Reshaping a minibinder against a glutaredoxin-like protein

The surface our binder covers lies near the C-terminal end of a glutaredoxin-like protein from Unionidae, the freshwater mussels. It takes in a helix, neighbouring strands and nearby loops, and it mixes hydrophobic side chains with charged ones. The binder has 94 residues and meets it mainly through its second and third helices.

Here is the target sequence: MISLNQFRVLLAPLSFRLKTPAGLCSNDHCVRRLQLLMQMSTNSADKPLPKLFMFTKPQCGLCEEAKEVLKPYQHRFHFEEVNILLPENKEWFEKYRYEIPVFHFEGEFLMKYCVNTKVLETALKEYETFPL

And here is the starting binder: QLSKKERKKILKSLIKILKKELKKTKRFFERIKLQVAISVTKDLEKKDNPEYYAEAAEIIAQVASSSKDPKVKKIIEIVLTTILTLLGITFFNQ

A model of the two together, with the target as the first chain:
């Protein structure tokens, strides 16, 4: 069994090499690394990623532009689109139909019309440093 | 009427007020609102035109309207009012 220090050395390149060159990350190597991670202590709980909701509709040009701006940040949150035209979302339709896209961060309004990267980055940094 | 130097001095005073309140603020979402207001106000020192003042005012108005702490809300509203005043007297003085 590899020591915890050897695991930490192996894990450091994994975060840097998620897109490793072909031939360095075979299915067998990736599976072994995942199995070794699973065999390590589970008491090292990572803070869950924050939830970012985008209130949207089909054929929304501003919504598609917003998603392009979000791409560099996608590893820092769990993203969900809420289609305000669905019958179950009638409350959101009444509230947001003239303001989409609208973004909620961890259940609270954050920004609307476009992604402001200053606002988004501030929320992400505060969440990431905020103790559980 | 106001010079760029005078506007920058006013913006720095707003940032100081916001940072003072941030030191007292422990609630997650209220801290985010203050930090956003600080960041947006700092950007106006570099982006000295009416489009950026209007953009800043919109963002600050949104975070002020969503604040649930009366002290945080009032301070952010003072910043908003000041930025709107600077926009009006600096760029629409014709």
């Amino acid at each position: 069994m590899i020591s915890l220090n050897q695991f930490r050395v192996l894990l450091a390149p994994l975060s840097f090499r998620l897109k490793t060159p072909a031939g360095l990350c075979s299915n067998d190597h990736c599976v072994r690394r995942l199995q070794l991670l699973m065999q390590m202590s589970t008491n090292s709980a990572d803070k869950p990623l924050p939830k970012l909701f985008m209130f949207t509709k089909p054929q929304c040009g501003l919504c598609e532009e917003a998603k392009e701006v979000l791409k560099p940040y996608q590893h820092r949150f769990h993203f969900e689109e809420v289609n305000i035209l669905l019958p179950e979302n009638k409350e959101w339709f009444e509230k947001y139909r003239y303001e989409i896209p609208v973004f909620h961060f961890e259940g609270e309004f954050l920004m609307k019309y476009c992604v402001n990267t200053k606002v988004l980055e501030t929320a992400l940094k505060e969440y990431e440093t905020f103790p559980l | 009427q106001l010079s760029k130097k005078e506007r920058k001095k006013i913006l720095k005073s707003l940032i100081k007020i916001l940072k003072k309140e941030l030191k007292k603020t422990k609630r997650f979402f209220e801290r985010i609102k203050l930090q956003v207001a600080i960041s947006v106000t700092k950007d106006l020192e570099k982006k000295d035109n009416p489009e950026y003042y209007a953009e800043a005012a919109e963002i600050i108005a949104q975070v002020a309207s969503s604040s649930k702490d009366p002290k945080v809300k009032k301070i952010i509203e003072i910043v908003l009012t000041t930025i709107l005043t600077l926009l009006g007297i600096t760029f629409f003085n014709q």

Every structure and binding effect here is computed, and none is measured. A script chooses the changes, and each mutant is built on the running best and compared with it.

1. For phenylalanine 28 to asparagine, the predicted change in binding is a decrease. The binder's Phe28, in helix 2, rests against the target's Phe105, Glu126, Tyr127 and Phe130. The mutant has no reliable placement, probably because a small polar amide cannot replace a ring among these aromatic neighbours.

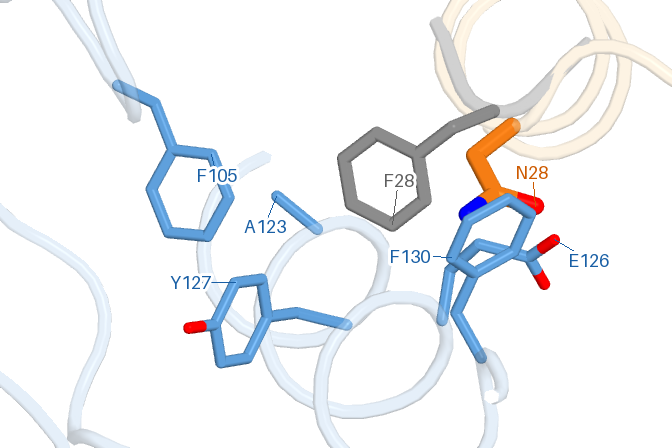
Phenylalanine 28 to asparagine, overlaid on the earlier pose near target Phe105, Tyr127 and Phe130, with the old side chain gray, the new one orange and target residues blue. Dashes in these pictures mark polar contacts in a single prediction; the discussion ignores those that don't recur across predictions.

2. With aspartate 43 to glutamate, the model reports impaired binding. Asp43, further along helix 2, forms a salt bridge with the target's Lys118. Glutamate keeps the charge, yet the pose becomes uncertain, so side-chain length may matter too.

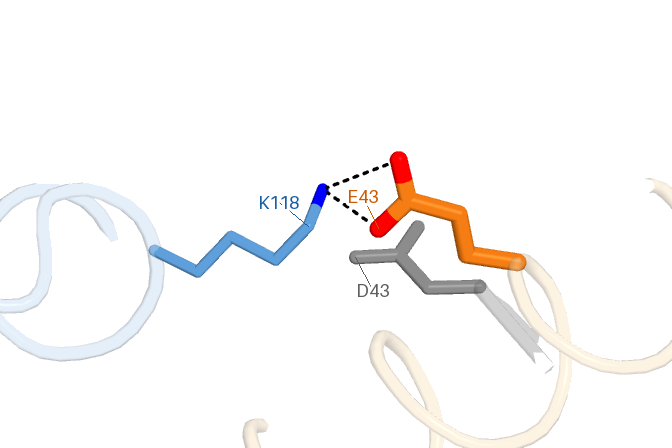
Aspartate 43 to glutamate, beside target Lys118.

3. Following phenylalanine 28 to valine, the binder is expected to hold less tightly. Again no dependable pose emerges. Valine is hydrophobic but short, which suggests that the target's aromatic patch needs reach and surface area as well.

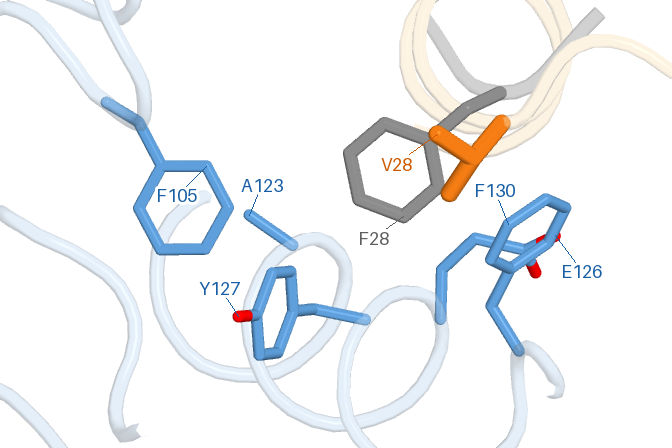
Phenylalanine 28 to valine, near target Phe105, Tyr127 and Phe130.

4. Together, isoleucine 32 to glutamine and isoleucine 59 to leucine make a poorer predicted binder. Ile32 lies against the target's Ala123 and Glu126, while Ile59, in helix 3, only grazes its Asn116 and Val119. Losing hydrophobic packing at 32 is a plausible cause, but the pose is unresolved and we cannot separate the changes.

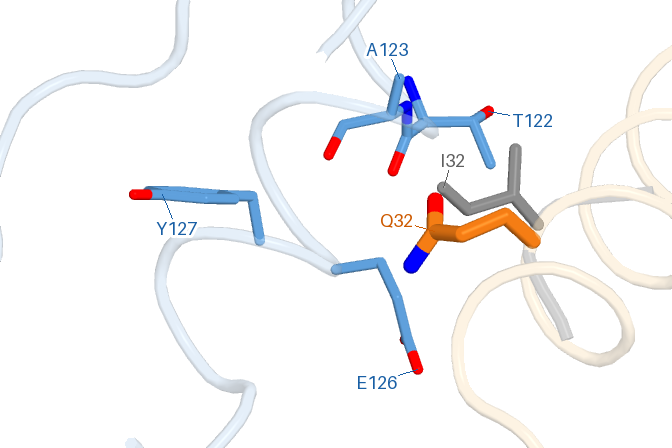
Isoleucine 32 to glutamine, overlaid on the earlier pose near target Ala123 and Glu126.

5. The sequence containing glutamine 35 to lysine is predicted to bind more tightly. Gln35, in helix 2, hydrogen-bonds to the target's Glu126. Lysine lies against that glutamate and forms a salt bridge, and the pose shifts. Pairing opposite charges likely helps, and this becomes the running best.

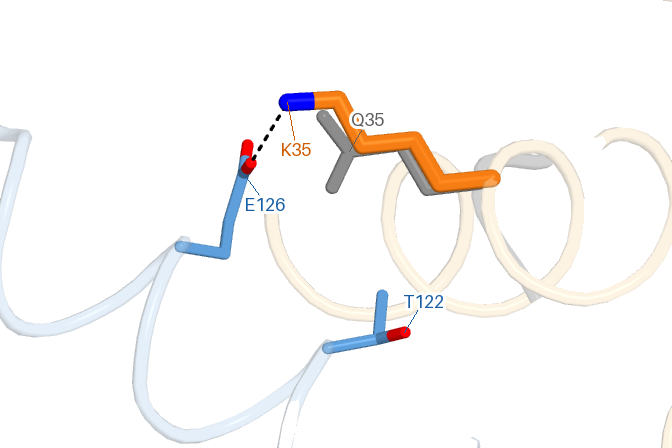
Glutamine 35 to lysine, near target Thr122 and Glu126.

6. For aspartate 43 to alanine with glutamine 62 to asparagine, the prediction is a large decrease in binding. Alanine cannot pair with the target's Lys118. Gln62, in helix 3, hydrogen-bonds to the backbone of the target's Lys112, which the shorter asparagine may not reach. Either could explain why no clear pose remains.

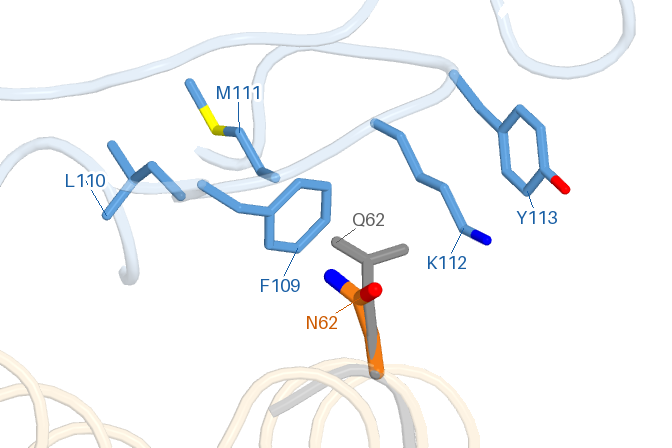
Glutamine 62 to asparagine, overlaid on the earlier pose near target Phe109 and Lys112.

7. With phenylalanine 29 to leucine, modelled binding is impaired. Phe29, in helix 2, touches the target's Phe105, Glu106 and Glu108, whereas leucine keeps only Glu108. A flat ring seems to cover this strand and loop better than a branched chain.

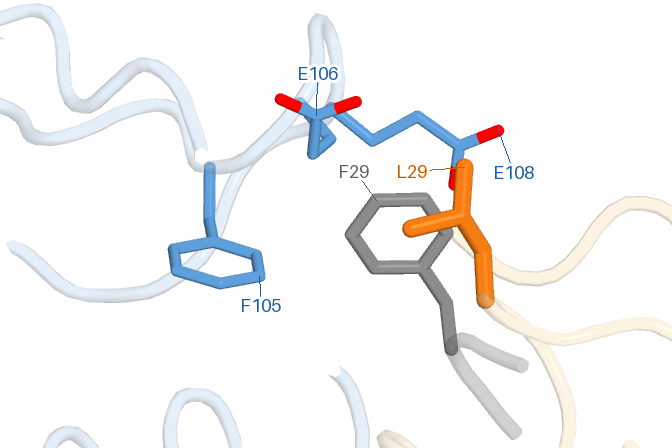
Phenylalanine 29 to leucine, near target Phe105, Glu106 and Glu108.

8. Following phenylalanine 29 to lysine and valine 36 to glutamine, we expect much looser binding. The ring at 29 goes, and a polar group replaces Val36, which nestles against the target's Val119 and Thr122. Both may harm packing, though without a trustworthy pose that remains a guess.

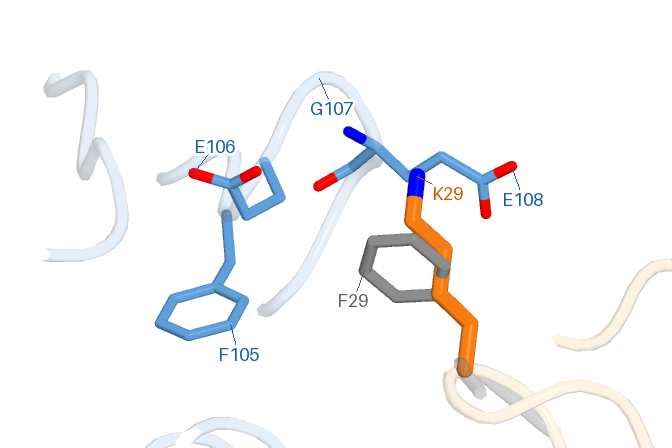
Phenylalanine 29 to lysine, overlaid on the earlier pose near target Phe105, Glu106 and Glu108.

9. Relative to the running best, phenylalanine 28 to arginine with glutamine 62 to isoleucine makes a far poorer predicted binder. We put a charge where a ring meets the target's aromatic patch, and remove the amide that bonds to its Lys112 backbone. The placement is uncertain, and either change could be responsible.

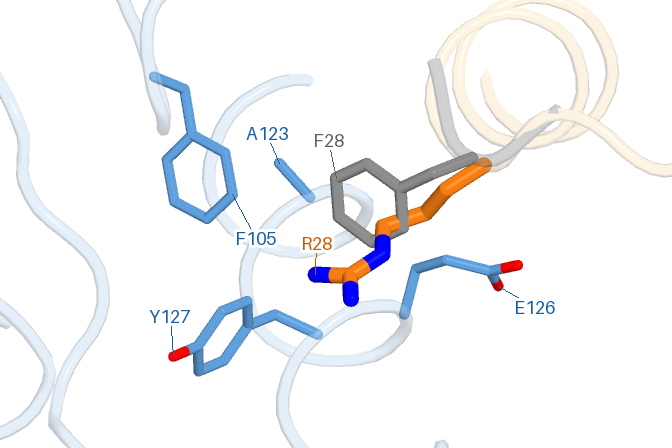
Phenylalanine 28 to arginine, overlaid on the earlier pose near target Phe105 and Tyr127.

10. The mutant containing phenylalanine 29 to lysine and glutamine 62 to isoleucine is computed to bind more loosely. You might expect lysine to suit the target's Glu106 and Glu108. But any attraction apparently fails to offset losing both the ring and the hydrogen-bonding amide, and no firm pose appears.

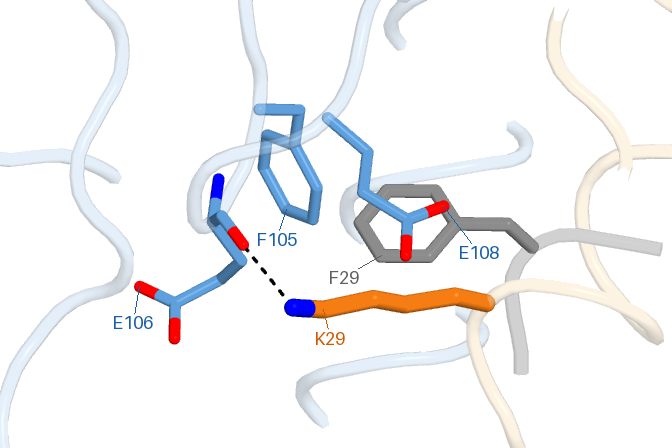
Phenylalanine 29 to lysine, near target Phe105, Glu106 and Glu108.

11. For isoleucine 32 to arginine, predicted binding falls sharply. Ile32 now sits against Thr122, Ala123 and Glu126 on the target's helix. A long, charged side chain probably fits this close contact badly, even with a glutamate nearby, and the model cannot place the mutant with confidence.

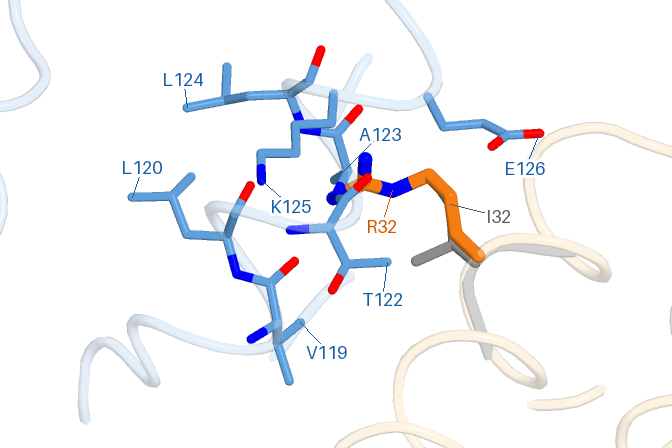
Isoleucine 32 to arginine, overlaid on the earlier pose near target Thr122, Ala123 and Glu126.

12. With aspartate 43 to glutamate, now alongside Lys35, the model again gives impaired binding. The salt bridge to the target's Lys118 survives, but the binder's Ser39 loses its hydrogen bond to that lysine. Perhaps the shorter aspartate holds Lys118 where serine can share it.

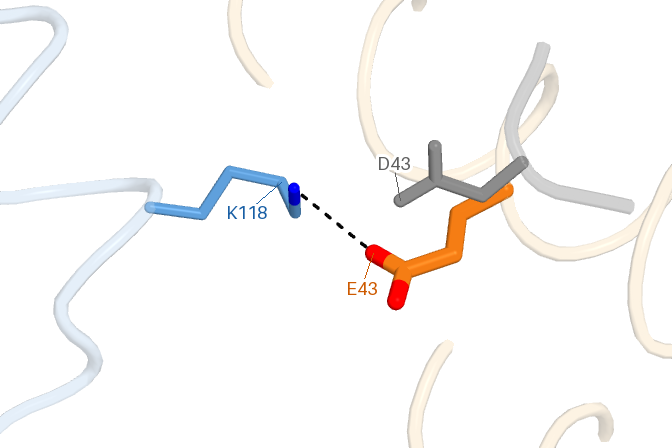
Aspartate 43 to glutamate, beside target Lys118.

13. Following arginine 31 to glutamine and isoleucine 59 to glutamine, the binder is expected to hold far less tightly. Arg31, in helix 2, forms a salt bridge with the target's Glu126, and Ile59 leans on its Asn116. The mutant gives up both a charge and a hydrophobic side chain, and its uncertain pose cannot tell us which matters more.

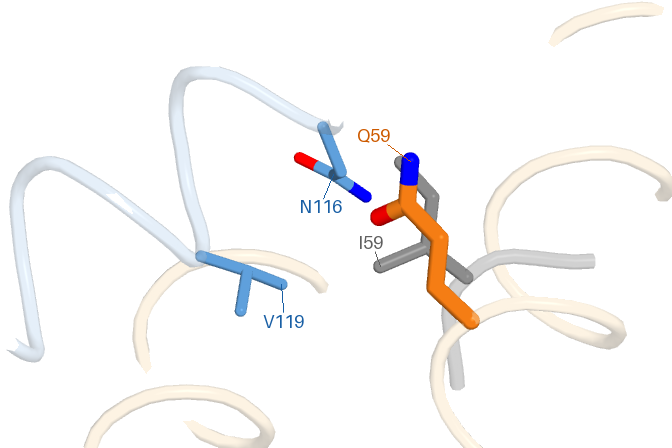
Isoleucine 59 to glutamine, near target Asn116 and Val119.

14. Together, lysine 33 to arginine and valine 63 to alanine make a much better predicted binder. Lys33, in helix 2, pairs with the target's Glu108 in the starting design but has no stable contact in the running best. Arginine restores that salt bridge, perhaps helped by its broad guanidinium group. Position 63, in helix 3, makes no lasting target contact either way, though the neighbouring Gln62 gains packing against the target's Phe109. We cannot divide the credit, and both changes carry forward.

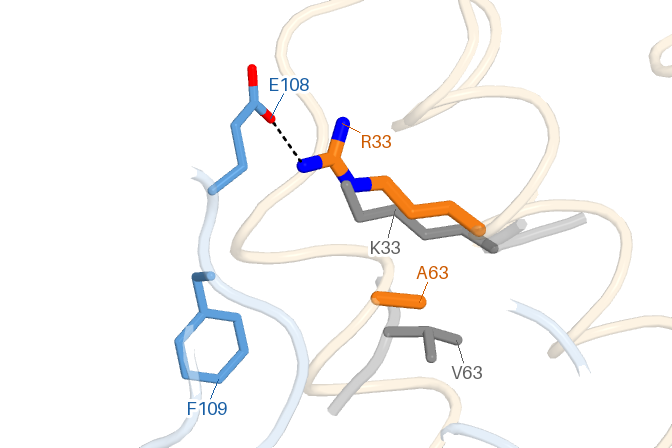
Lysine 33 to arginine and valine 63 to alanine, with target Glu108 and Phe109.

15. The sequence containing glutamine 62 to phenylalanine is predicted to bind far more loosely. The ring still touches the target's Phe109 and Lys112, but the hydrogen bond to the Lys112 backbone disappears. With this position changed alone, we have good reason to suspect that packing cannot replace that bond.

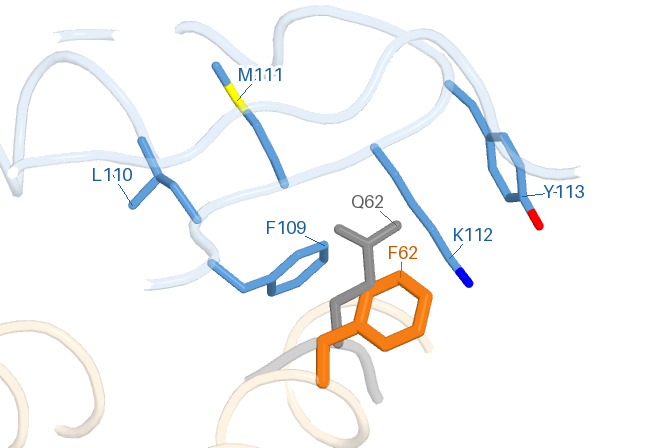
Glutamine 62 to phenylalanine, near target Phe109 and Lys112.

16. For arginine 31 to methionine with isoleucine 32 to leucine, the computed effect is a decrease in binding. Methionine gives up the salt bridge and merely brushes the target's Glu126 and Phe130. Leucine keeps contact with its Ala123 but trades Glu126 for Thr122. Both loosen contact with Glu126, which may explain the result.

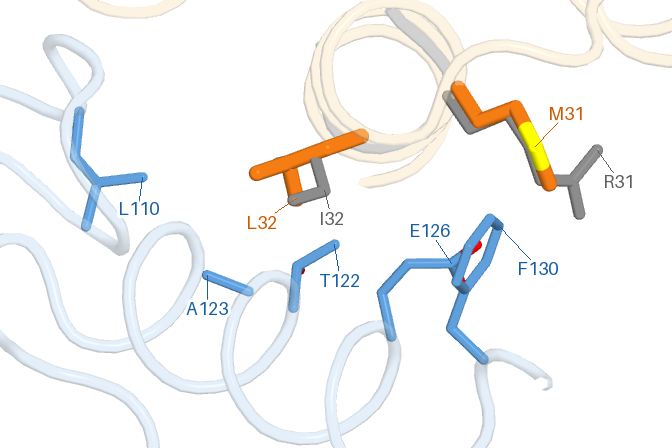
Arginine 31 to methionine and isoleucine 32 to leucine, near target Thr122, Ala123, Glu126 and Phe130.

17. With phenylalanine 29 to histidine, the model reports improved binding. Histidine still lies against the target's Glu106 and Glu108, and now hydrogen-bonds to the backbone of its Phe105 and Glu106. The binder's Phe28, Ile32 and Lys68 also gain packing, on Glu106, Phe105 and Glu108 respectively. A flat ring that can hydrogen-bond seems well suited here, and we keep it in the running best.

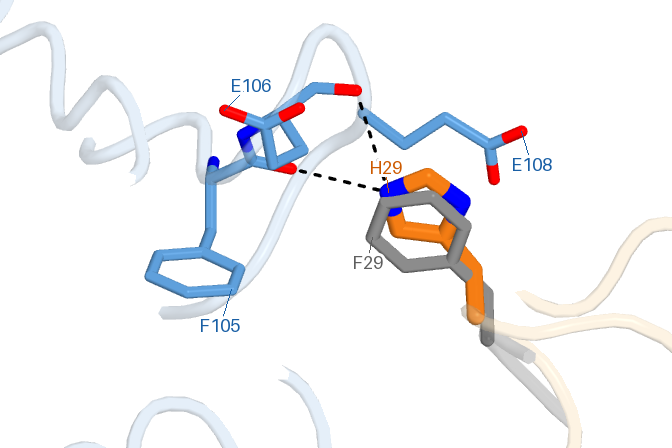
Phenylalanine 29 to histidine, near target Phe105, Glu106 and Glu108.

18. Following arginine 31 to tyrosine and lysine 35 to arginine, we expect much weaker binding. Tyrosine touches the target's Glu126 without a salt bridge, while Arg35 keeps the contacts that lysine makes. The pose shifts, and the binder's Ser39 loses its hydrogen bond to Lys118. The missing charge at 31 is a likely cause, but it is never tested alone.

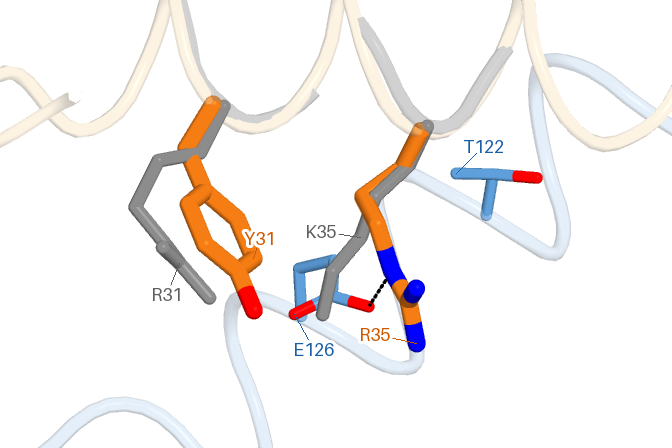
Arginine 31 to tyrosine and lysine 35 to arginine, near target Thr122 and Glu126.

19. Relative to the running best, valine 36 to glutamine makes a poorer predicted binder. Glutamine still meets the target's Val119 and Thr122, and the binder's Ile59 gains contact with Val119. But Ser39 loses both its packing and its hydrogen bond with the target's Lys118, so the longer side chain may disturb the fit a helical turn away.

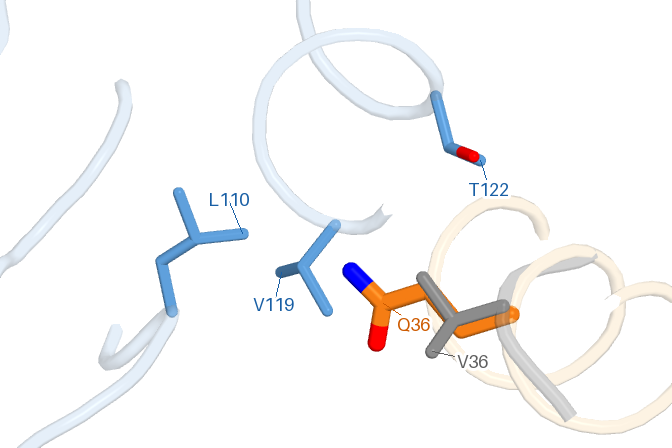
Valine 36 to glutamine, near target Leu110, Val119 and Thr122.

Our best design overall is mutant 17, carrying His29, Arg33, Lys35 and Ala63. Its interface is modelled with confidence, and its predicted binding is far better than the starting binder's.

Here is its sequence: QLSKKERKKILKSLIKILKKELKKTKRFHERIRLKVAISVTKDLEKKDNPEYYAEAAEIIAQAASSSKDPKVKKIIEIVLTTILTLLGITFFNQ

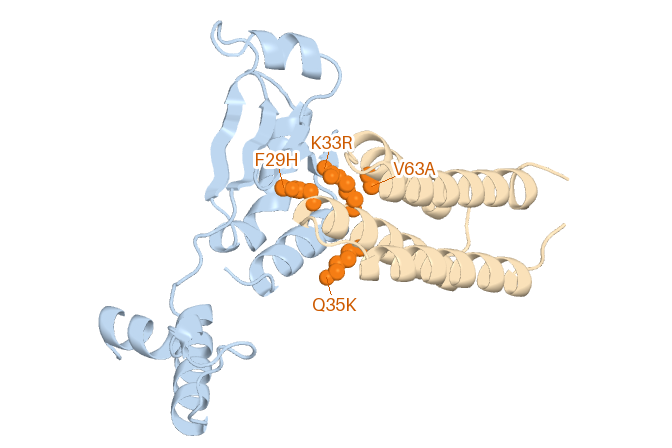
The final complex, with the target pale blue, the binder pale orange and the changed side chains as orange spheres.

So what does this target want? The predictions favor a hydrophobic centre on binder helix 2: phenylalanine at 28 against the target's aromatic patch, isoleucine at 32 and compact valine at 36 against its helix. Beside these, they favor histidine at 29, where a polar ring reaches the target's backbone.

Around that centre, they favor complementary charges: Arg31 and Lys35 for the target's Glu126, Arg33 and the untested Lys68 for its Glu108, and Asp43, supported by Ser39, for its Lys118. On helix 3, they favor glutamine at 62, bonded to the target's Lys112 backbone.

The things to avoid, in these predictions, are losing the rings at 28 and 29, putting long polar side chains at 32 or 36, lengthening the acid at 43, trading the amide at 62 for hydrophobic bulk and, less certainly, removing the charge at 31.